# Mutating a minibinder against a phage tail assembly chaperone

The target is a tail assembly chaperone protein from an uncultured Caudovirales phage.

Target sequence: MTLTYTWAVTSLKKTTDVALDIDNVVVQTTWTCTGTDEDGDSGTFNGATPFPLSSVDPATFIPYEDLTEADVLGWIQAVVVGGYKDHVDAQINKQIALQKDPVVEVPEGDFPWEEPTPTPPAS

Starting binder sequence: GETVKVTLDGKTYTGTLIYANDKKNSIAVFEVEIPKVEIKEVVATDKDGKKYPAAASDLQDPSDTTLYDLTVAVQAPSKDLTITIIPEDENN

Here is the predicted structure of the unmutated complex.
């Protein structure tokens, strides 16, 4: 079963790296990964990923005012790999499976041993 | 799987390691079921008391609706950690 994925950044946290004198370093993200199957059923994982100040590379650093969602998603997707991505997929597929085969509550009065009137049988 | 100790309001919950990467800028990812809570902060601490950057997902509803599924990502060189969840103050 093939899923189509849509990713989004939902929040950022930033701080100043005093040791490197770099302002506005993103250190935490929240994001969503939504998987949609060919039937149009979908599941969404609401994730969070930290980025330590030690991961800042001055040669490739993007100033905050120049960041795009695609840049931040690139960072997230580089970390959300292997078993982490498998966990995300498992959550998405669980949600999709519930849509395909929902657990349906049986209303009181619809139990198969009940008569059309509300009086329960005595044993 | 491997387990992790997670504390919330003085109570201990058992989390499960779902992923670890032992490279530079290592990440360890845990899953744990906890009561519904508004989370202020997540702190990861190693056996020596050193703290590491950590982030927690939004709470996901499990099928039973009494405990909620939380994913915690920690940037640490070791997966031998204790995770502390700090809830928001209830000042209404």
């Amino acid at each position: 079963m093939t899923l189509t994925y849509t990713w989004a950044v939902t929040s950022l946290k930033k701080t100043t790296d005093v040791a490197l004198d770099i302002d506005n370093v993103v250190v935490q993200t929240t994001w969503t990964c939504t998987g949609t199957d060919e039937d149009g059923d979908s599941g969404t994982f609401n994730g969070a990923t930290p980025f330590p100040l030690s991961s800042v590379d001055p040669a490739t650093f993007i100033p905050y005012e120049d960041l795009t969602e695609a840049d931040v998603l690139g960072w997230i997707q580089a970390v959300v790999v292997g078993g982490y991505k498998d966990h995300v997929d498992a959550q998405i597929n669980k949600q999709i499976a519930l849509q395909k085969d929902p657990v349906v509550e049986v209303p009181e009065g619809d139990f198969p041993w009940e008569e059309p009137t509300p009086t329960p049988p005595a044993s | 799987g491997e387990t992790v100790k997670v504390t919330l309001d003085g109570k201990t919950y058992t989390g499960t390691l779902i992923y670890a990467n032992d490279k530079k800028n290592s990440i360890a990812v845990f899953e744990v079921e906890i009561p519904k809570v508004e989370i202020k902060e997540v702190v990861a601490t190693d056996k020596d008391g050193k703290k590491y950057p950590a982030a927690a997902s939004d709470l996901q509803d499990p099928s039973d609706t009494t405990l909620y599924d939380l994913t915690v990502a920690v940037q640490a060189p070791s997966k031998d950690l204790t995770i502390t969840i700090i809830p928001e103050d209830e000042n209404n």

None of these binders has been made or tested; every structure and binding effect is a prediction.

1. In which direction does A55W + A73M + Q75W push predicted binding? Neither; it stays about level, and the starting binder remains the current lead. On binder strand 5, W55 keeps alanine's contacts with target Q28 and A48 but loses T49 and P50. On strand 6, M73 settles against target G47 and A48, while W75 adds V27 to glutamine's P50 and P52. The binder shifts, apparently trading one fit for another.

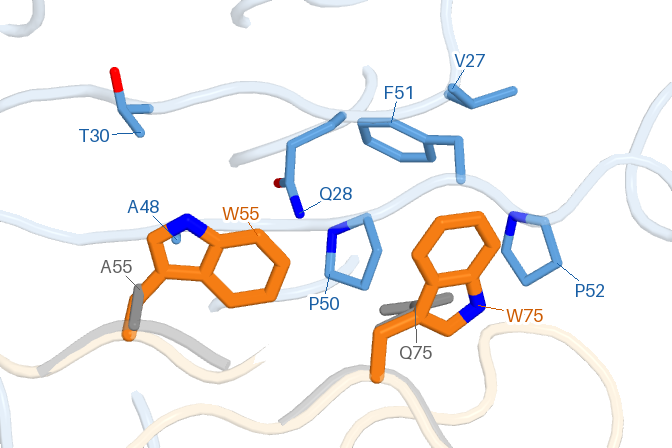
A55W and Q75W near target V27, Q28 and P50, with the old binder laid onto the new pose; old side chains are gray, new ones orange and target residues blue. Dashes in these pictures mark polar contacts in a single prediction; the text goes by what most predictions agree on, which may be fewer bonds.

2. If we introduce S57G + L67Y, should we expect the binder to improve? Yes, improvement is predicted, and this becomes the current lead. Both are loop mutations: G57 only grazes target G47, where serine rested, and neither residue at 67 holds a contact. The binder repositions and loses D69's hydrogen bond to target Q91, but its A54 and L59 backbones now bond to target Q28 and N46, and its Q60 meets target F45. Glycine's flexibility may allow this approach, though neither mutation is tested alone.

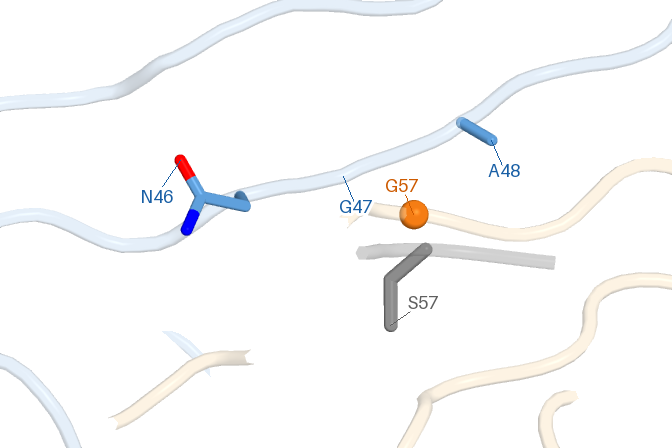
S57G beside target N46, G47 and A48.

3. If Y19F + A55F is made, does predicted binding suffer? Yes, severely, so the current lead stands. Binder Y19, on strand 2, lay against target G83 and Y84, and A55 against Q28 and A48; the variant has no reliable placement. Losing the hydroxyl or adding a ring could be responsible, although the larger W55 was tolerated in the starting binder.

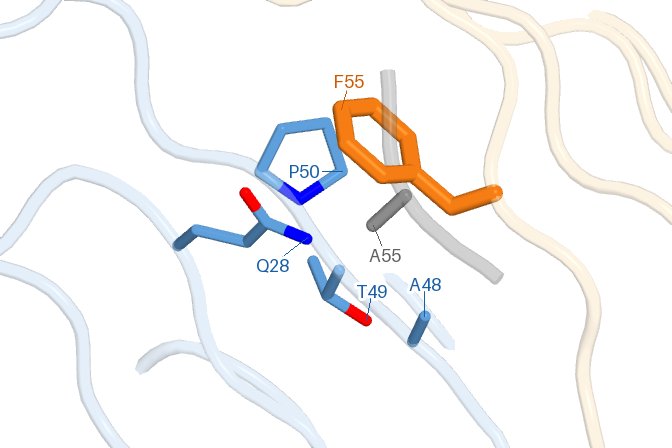
A55F with target Q28, A48, T49 and P50.

4. Is my colleague right that D58E + A73L is predicted to bind more poorly than the current lead? Yes, much more poorly, and it is set aside. Binder loop residue 58 still touches target N46, while residue 73 moves from target P52 to T49 and P50. The pose changes, and binder L59 and Q60 lose their hydrogen bonds to target N46, a plausible source of the decline.

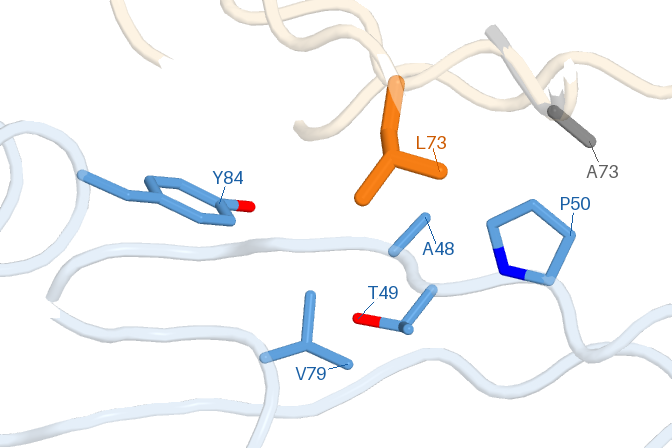
A73L near target A48, T49 and P50, with the old binder laid onto the new pose.

5. Would you keep N25D + E41F + Q60T or drop it? Drop it; predicted binding falls sharply. Binder positions 25 (loop) and 41 (strand 4) give up only glancing contacts. Loop residue Q60, however, lay against target F45, N46 and Q91 and formed hydrogen bonds with N46 and Q95. Threonine merely brushes this patch, suggesting that it lacks glutamine's reach.

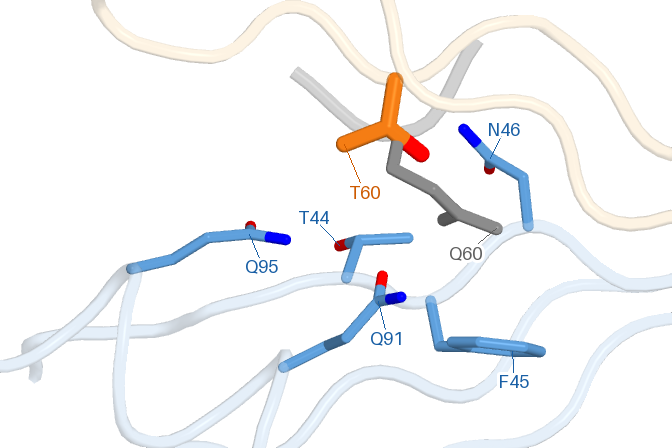
Q60T with target F45, N46, Q91 and Q95.

6. True or false: K40W + D69F weakens predicted binding. True, by a wide margin, so it is discarded. On binder strand 4, residue 40 loses its backbone hydrogen bond to target K13. On strand 6, D69 touched target F45 and hydrogen-bonded to H87, whereas F69, whose ring has no polar atoms, only skims K94. The binder shifts, and the lost bonds probably contribute to the decline.

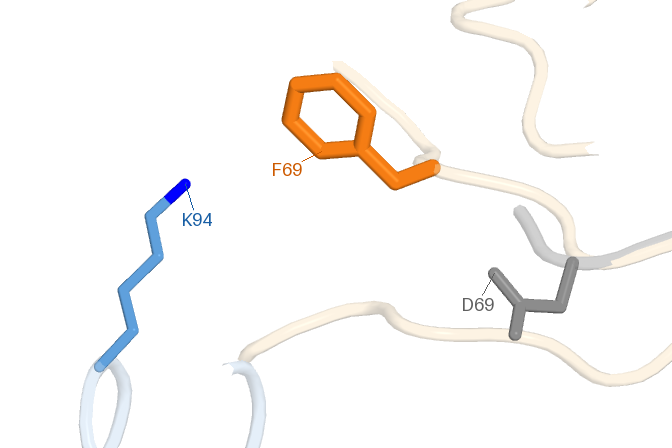
D69F near target K94, with the old binder laid onto the new pose.

7. Which way does Y19F + L59I + T71E move predicted binding? Steeply downward; the current lead stays. Besides Y19's packing, the binder had hydrogen bonds from the L59 backbone to target N46 and from T71, on strand 6, to the target A48 backbone. Now no convincing pose emerges. A charge may sit poorly at 71, but Y19F, shared with step 3, is also a suspect.

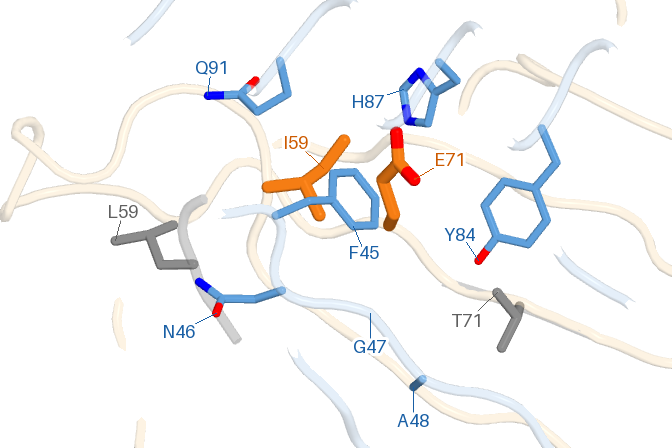
T71E and L59I near target F45, N46 and A48, with the variant laid onto the earlier design's pose.

8. Should we expect Y19I + P53T + T71W to improve the binder? No, a large decline is predicted, and it is dropped. The mutations replace the binder's ring against target G83 and Y84, its loop proline against target P52, and its threonine bonded to the target A48 backbone. Tryptophan may crowd that backbone, but without a dependable pose the causes cannot be separated.

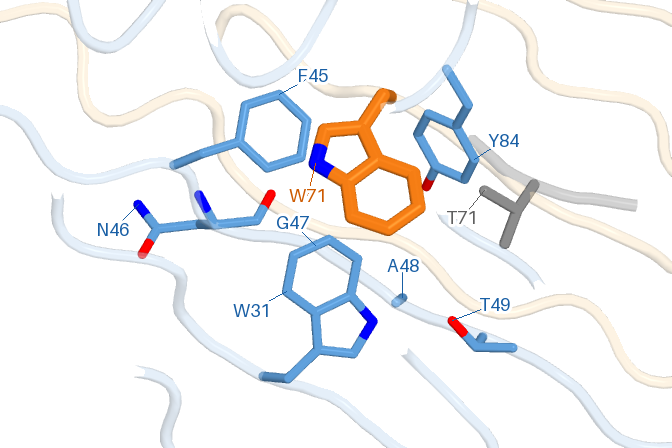
T71W near target F45, A48 and Y84, with the variant laid onto the earlier design's pose.

9. Would predicted binding suffer with T14E + L59P? No, it improves, and this becomes the current lead. Binder position 14, on strand 2, has no lasting target contact before or after. P59 keeps leucine's backbone hydrogen bond to target N46, presumably through its carbonyl, since proline has no backbone NH. The contacts do not explain the gain.

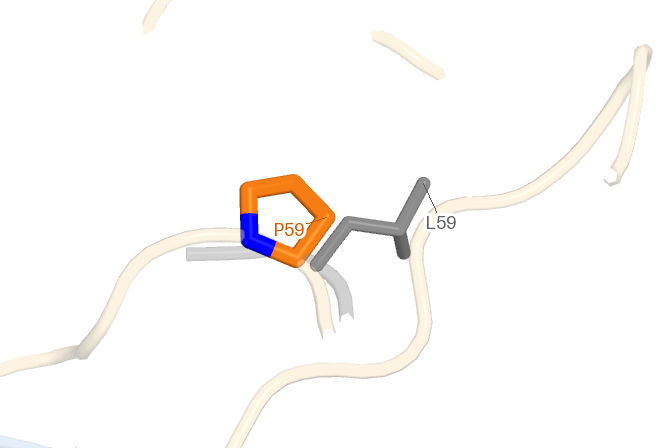
L59P, with no target residue close enough to be drawn.

10. My colleague expects I18E + N25Y to bind more poorly than the current lead; do the predictions agree? They do, and the drop is large, so it is rejected. Binder I18, on strand 2, rested on target H87, while E18 only brushes G83. Neighboring Y19 also loses target G83 and Y84, and position 25 has no stable contact either way. A charge seems ill suited to this patch of target helix.

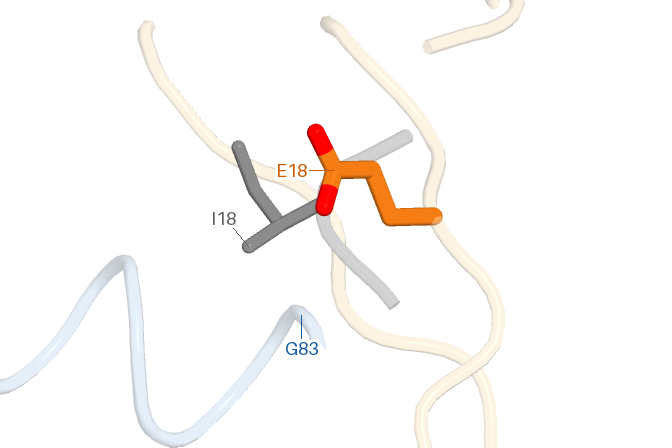
I18E near target G83, with the old binder laid onto the new pose.

11. Is A54K + A56F one to keep or drop? One to drop; predicted binding is far weaker. On binder strand 5, K54 retains the backbone hydrogen bond to target Q28, and F56, like alanine, only grazes target T30 and A48. Binder Y19 loses target G83, but so small a change hardly explains the result.

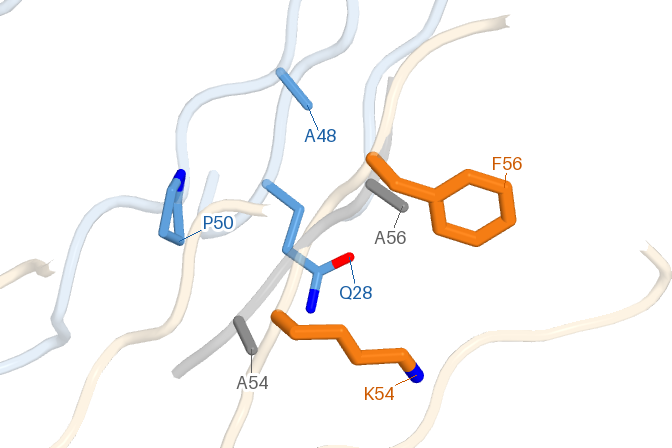
A54K and A56F with target Q28, A48 and P50.

12. True or false: I18W + P53W makes a weaker binder in the model. True, much weaker, and the current lead holds. Binder I18 contacted target H87, and P53 contacted target P50 and P52. With both tryptophans, the complex cannot be placed with confidence. Either ring may be too bulky, and removing proline may also loosen the loop.

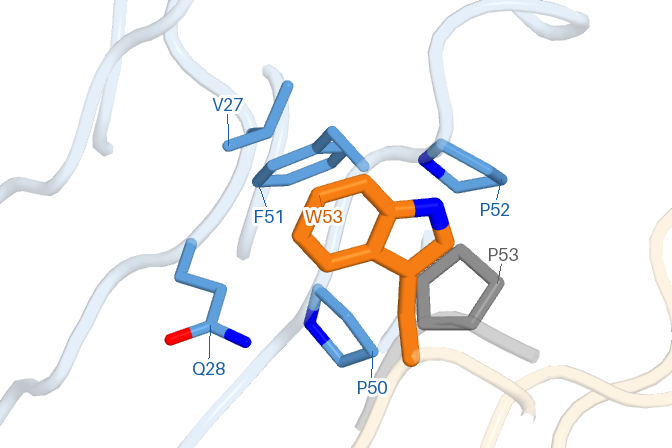
P53W with target Q28, P50, F51 and P52.

13. In which direction does I27L + P59L + Q75L push predicted binding? Upward, and it becomes the current lead. Binder Q75 had no lasting contact, whereas L75 lies against target P50, F51 and P52, a nonpolar stretch that should suit leucine. On strand 3, residue 27 moves from target V79 to Y84, and E31 gains hydrogen bonds to target H87 and Q91. The restored L59 keeps its backbone bond to target N46. Better packing is a likely cause, but no single mutation can be credited.

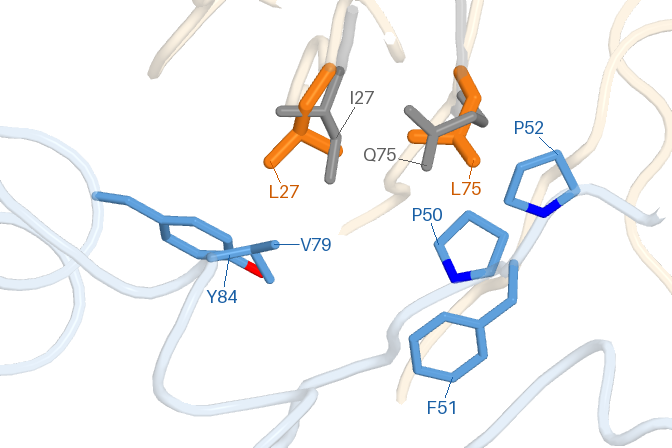
Q75L and I27L with target P50, F51, P52, V79 and Y84.

14. If we introduce V29E + E31D + V74Q, should the binder improve? No, expect a steep decline, so it is not kept. On binder strand 3, E29 puts a charge against target Y84, where valine sat, and the shorter D31 keeps the bond to H87 but loses Q91. Q74, on strand 6, gains contact with target P52 and a hydrogen bond to S54, but the pose shifts and binder A55 and L75 leave target P50. The losses apparently outweigh the new bond.

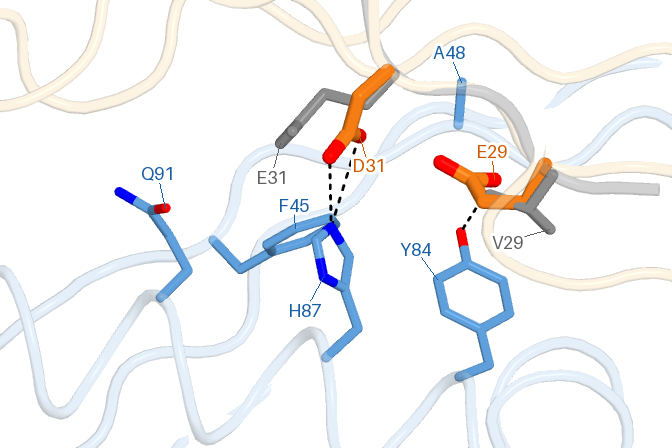
V29E and E31D with target Y84, H87 and Q91.

15. Does predicted binding suffer if V29I + A56L + Q60M is made? Yes, heavily, and the current lead remains. Binder V29 contacted target Y84, A56 skimmed T30 and A48, and Q60 touched F45 and bonded to the N46 backbone. The variant finds no trustworthy pose. Methionine lacks glutamine's amide, which may matter, as may the added bulk at 29 and 56.

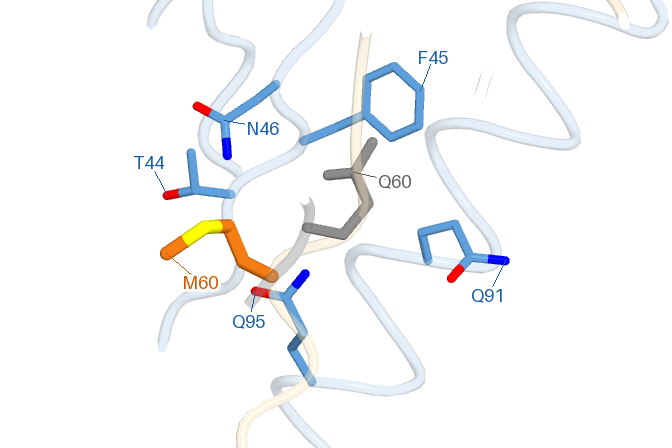
Q60M with target F45, N46 and Q91.

16. Is my colleague correct that P53A + A73Y has poorer predicted binding than the current lead? Yes, far poorer, so it is dropped. Binder P53 lightly touched target P50, F51 and P52, and A73 rested on P50; the variant's placement is uncertain. Tyrosine may not fit, though M73 was tolerated in step 1, and losing proline is another possible cause.

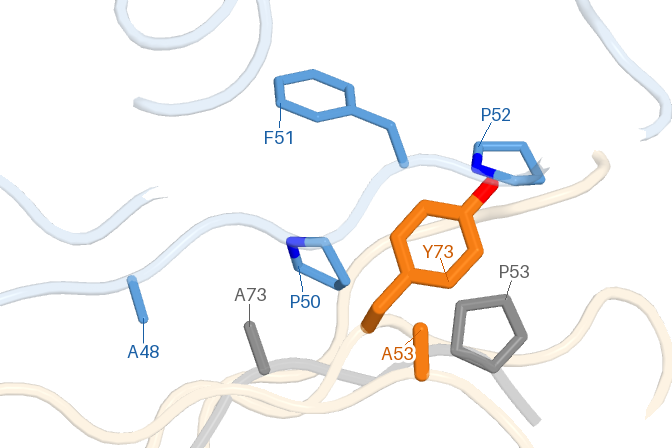
A73Y and P53A near target P50, F51 and P52, with the variant laid onto the earlier design's pose.

The best design comes from step 13 and carries T14E + I27L + S57G + L67Y + Q75L. It has a confidently modelled interface and is predicted to bind far better than the start.

Final binder sequence: GETVKVTLDGKTYEGTLIYANDKKNSLAVFEVEIPKVEIKEVVATDKDGKKYPAAAGDLQDPSDTTYYDLTVAVLAPSKDLTITIIPEDENN

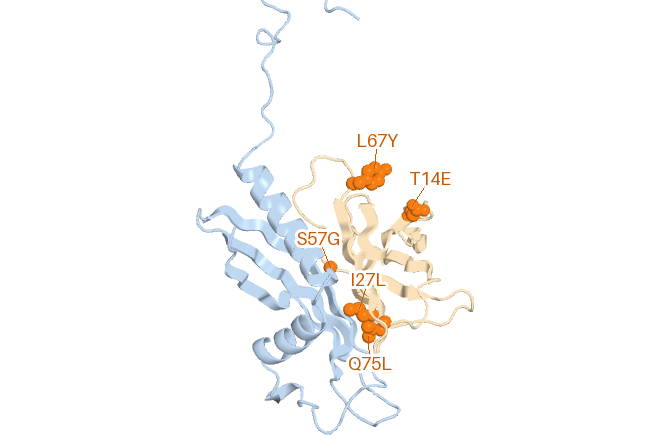
The whole final complex, with the target pale blue, the binder pale orange and side chains that differ from the start as orange spheres.

Against the target's helical face, the predictions favor nonpolar or aromatic binder residues: I18 on H87, and Y19, L27 and V29 on Y84. Binder E31 adds a polar side chain long enough to reach both H87 and Q91.

Along the target's strands, they favor backbone hydrogen bonds from binder 54 to Q28 and from binder 59 to N46, with leucine or proline at 59. Nearby, they favor a flexible G57, the amide of Q60 at target N46, and a compact T71 on target F45. Around target P50 to P52, the preferred binder has L75 and the small A55 and A73.

The predictions discourage charges at binder 18 and 29, bulk at 56 and 71, and replacing Y19, P53, Q60 or D69. Every step combines mutations, so each of these preferences is an inference.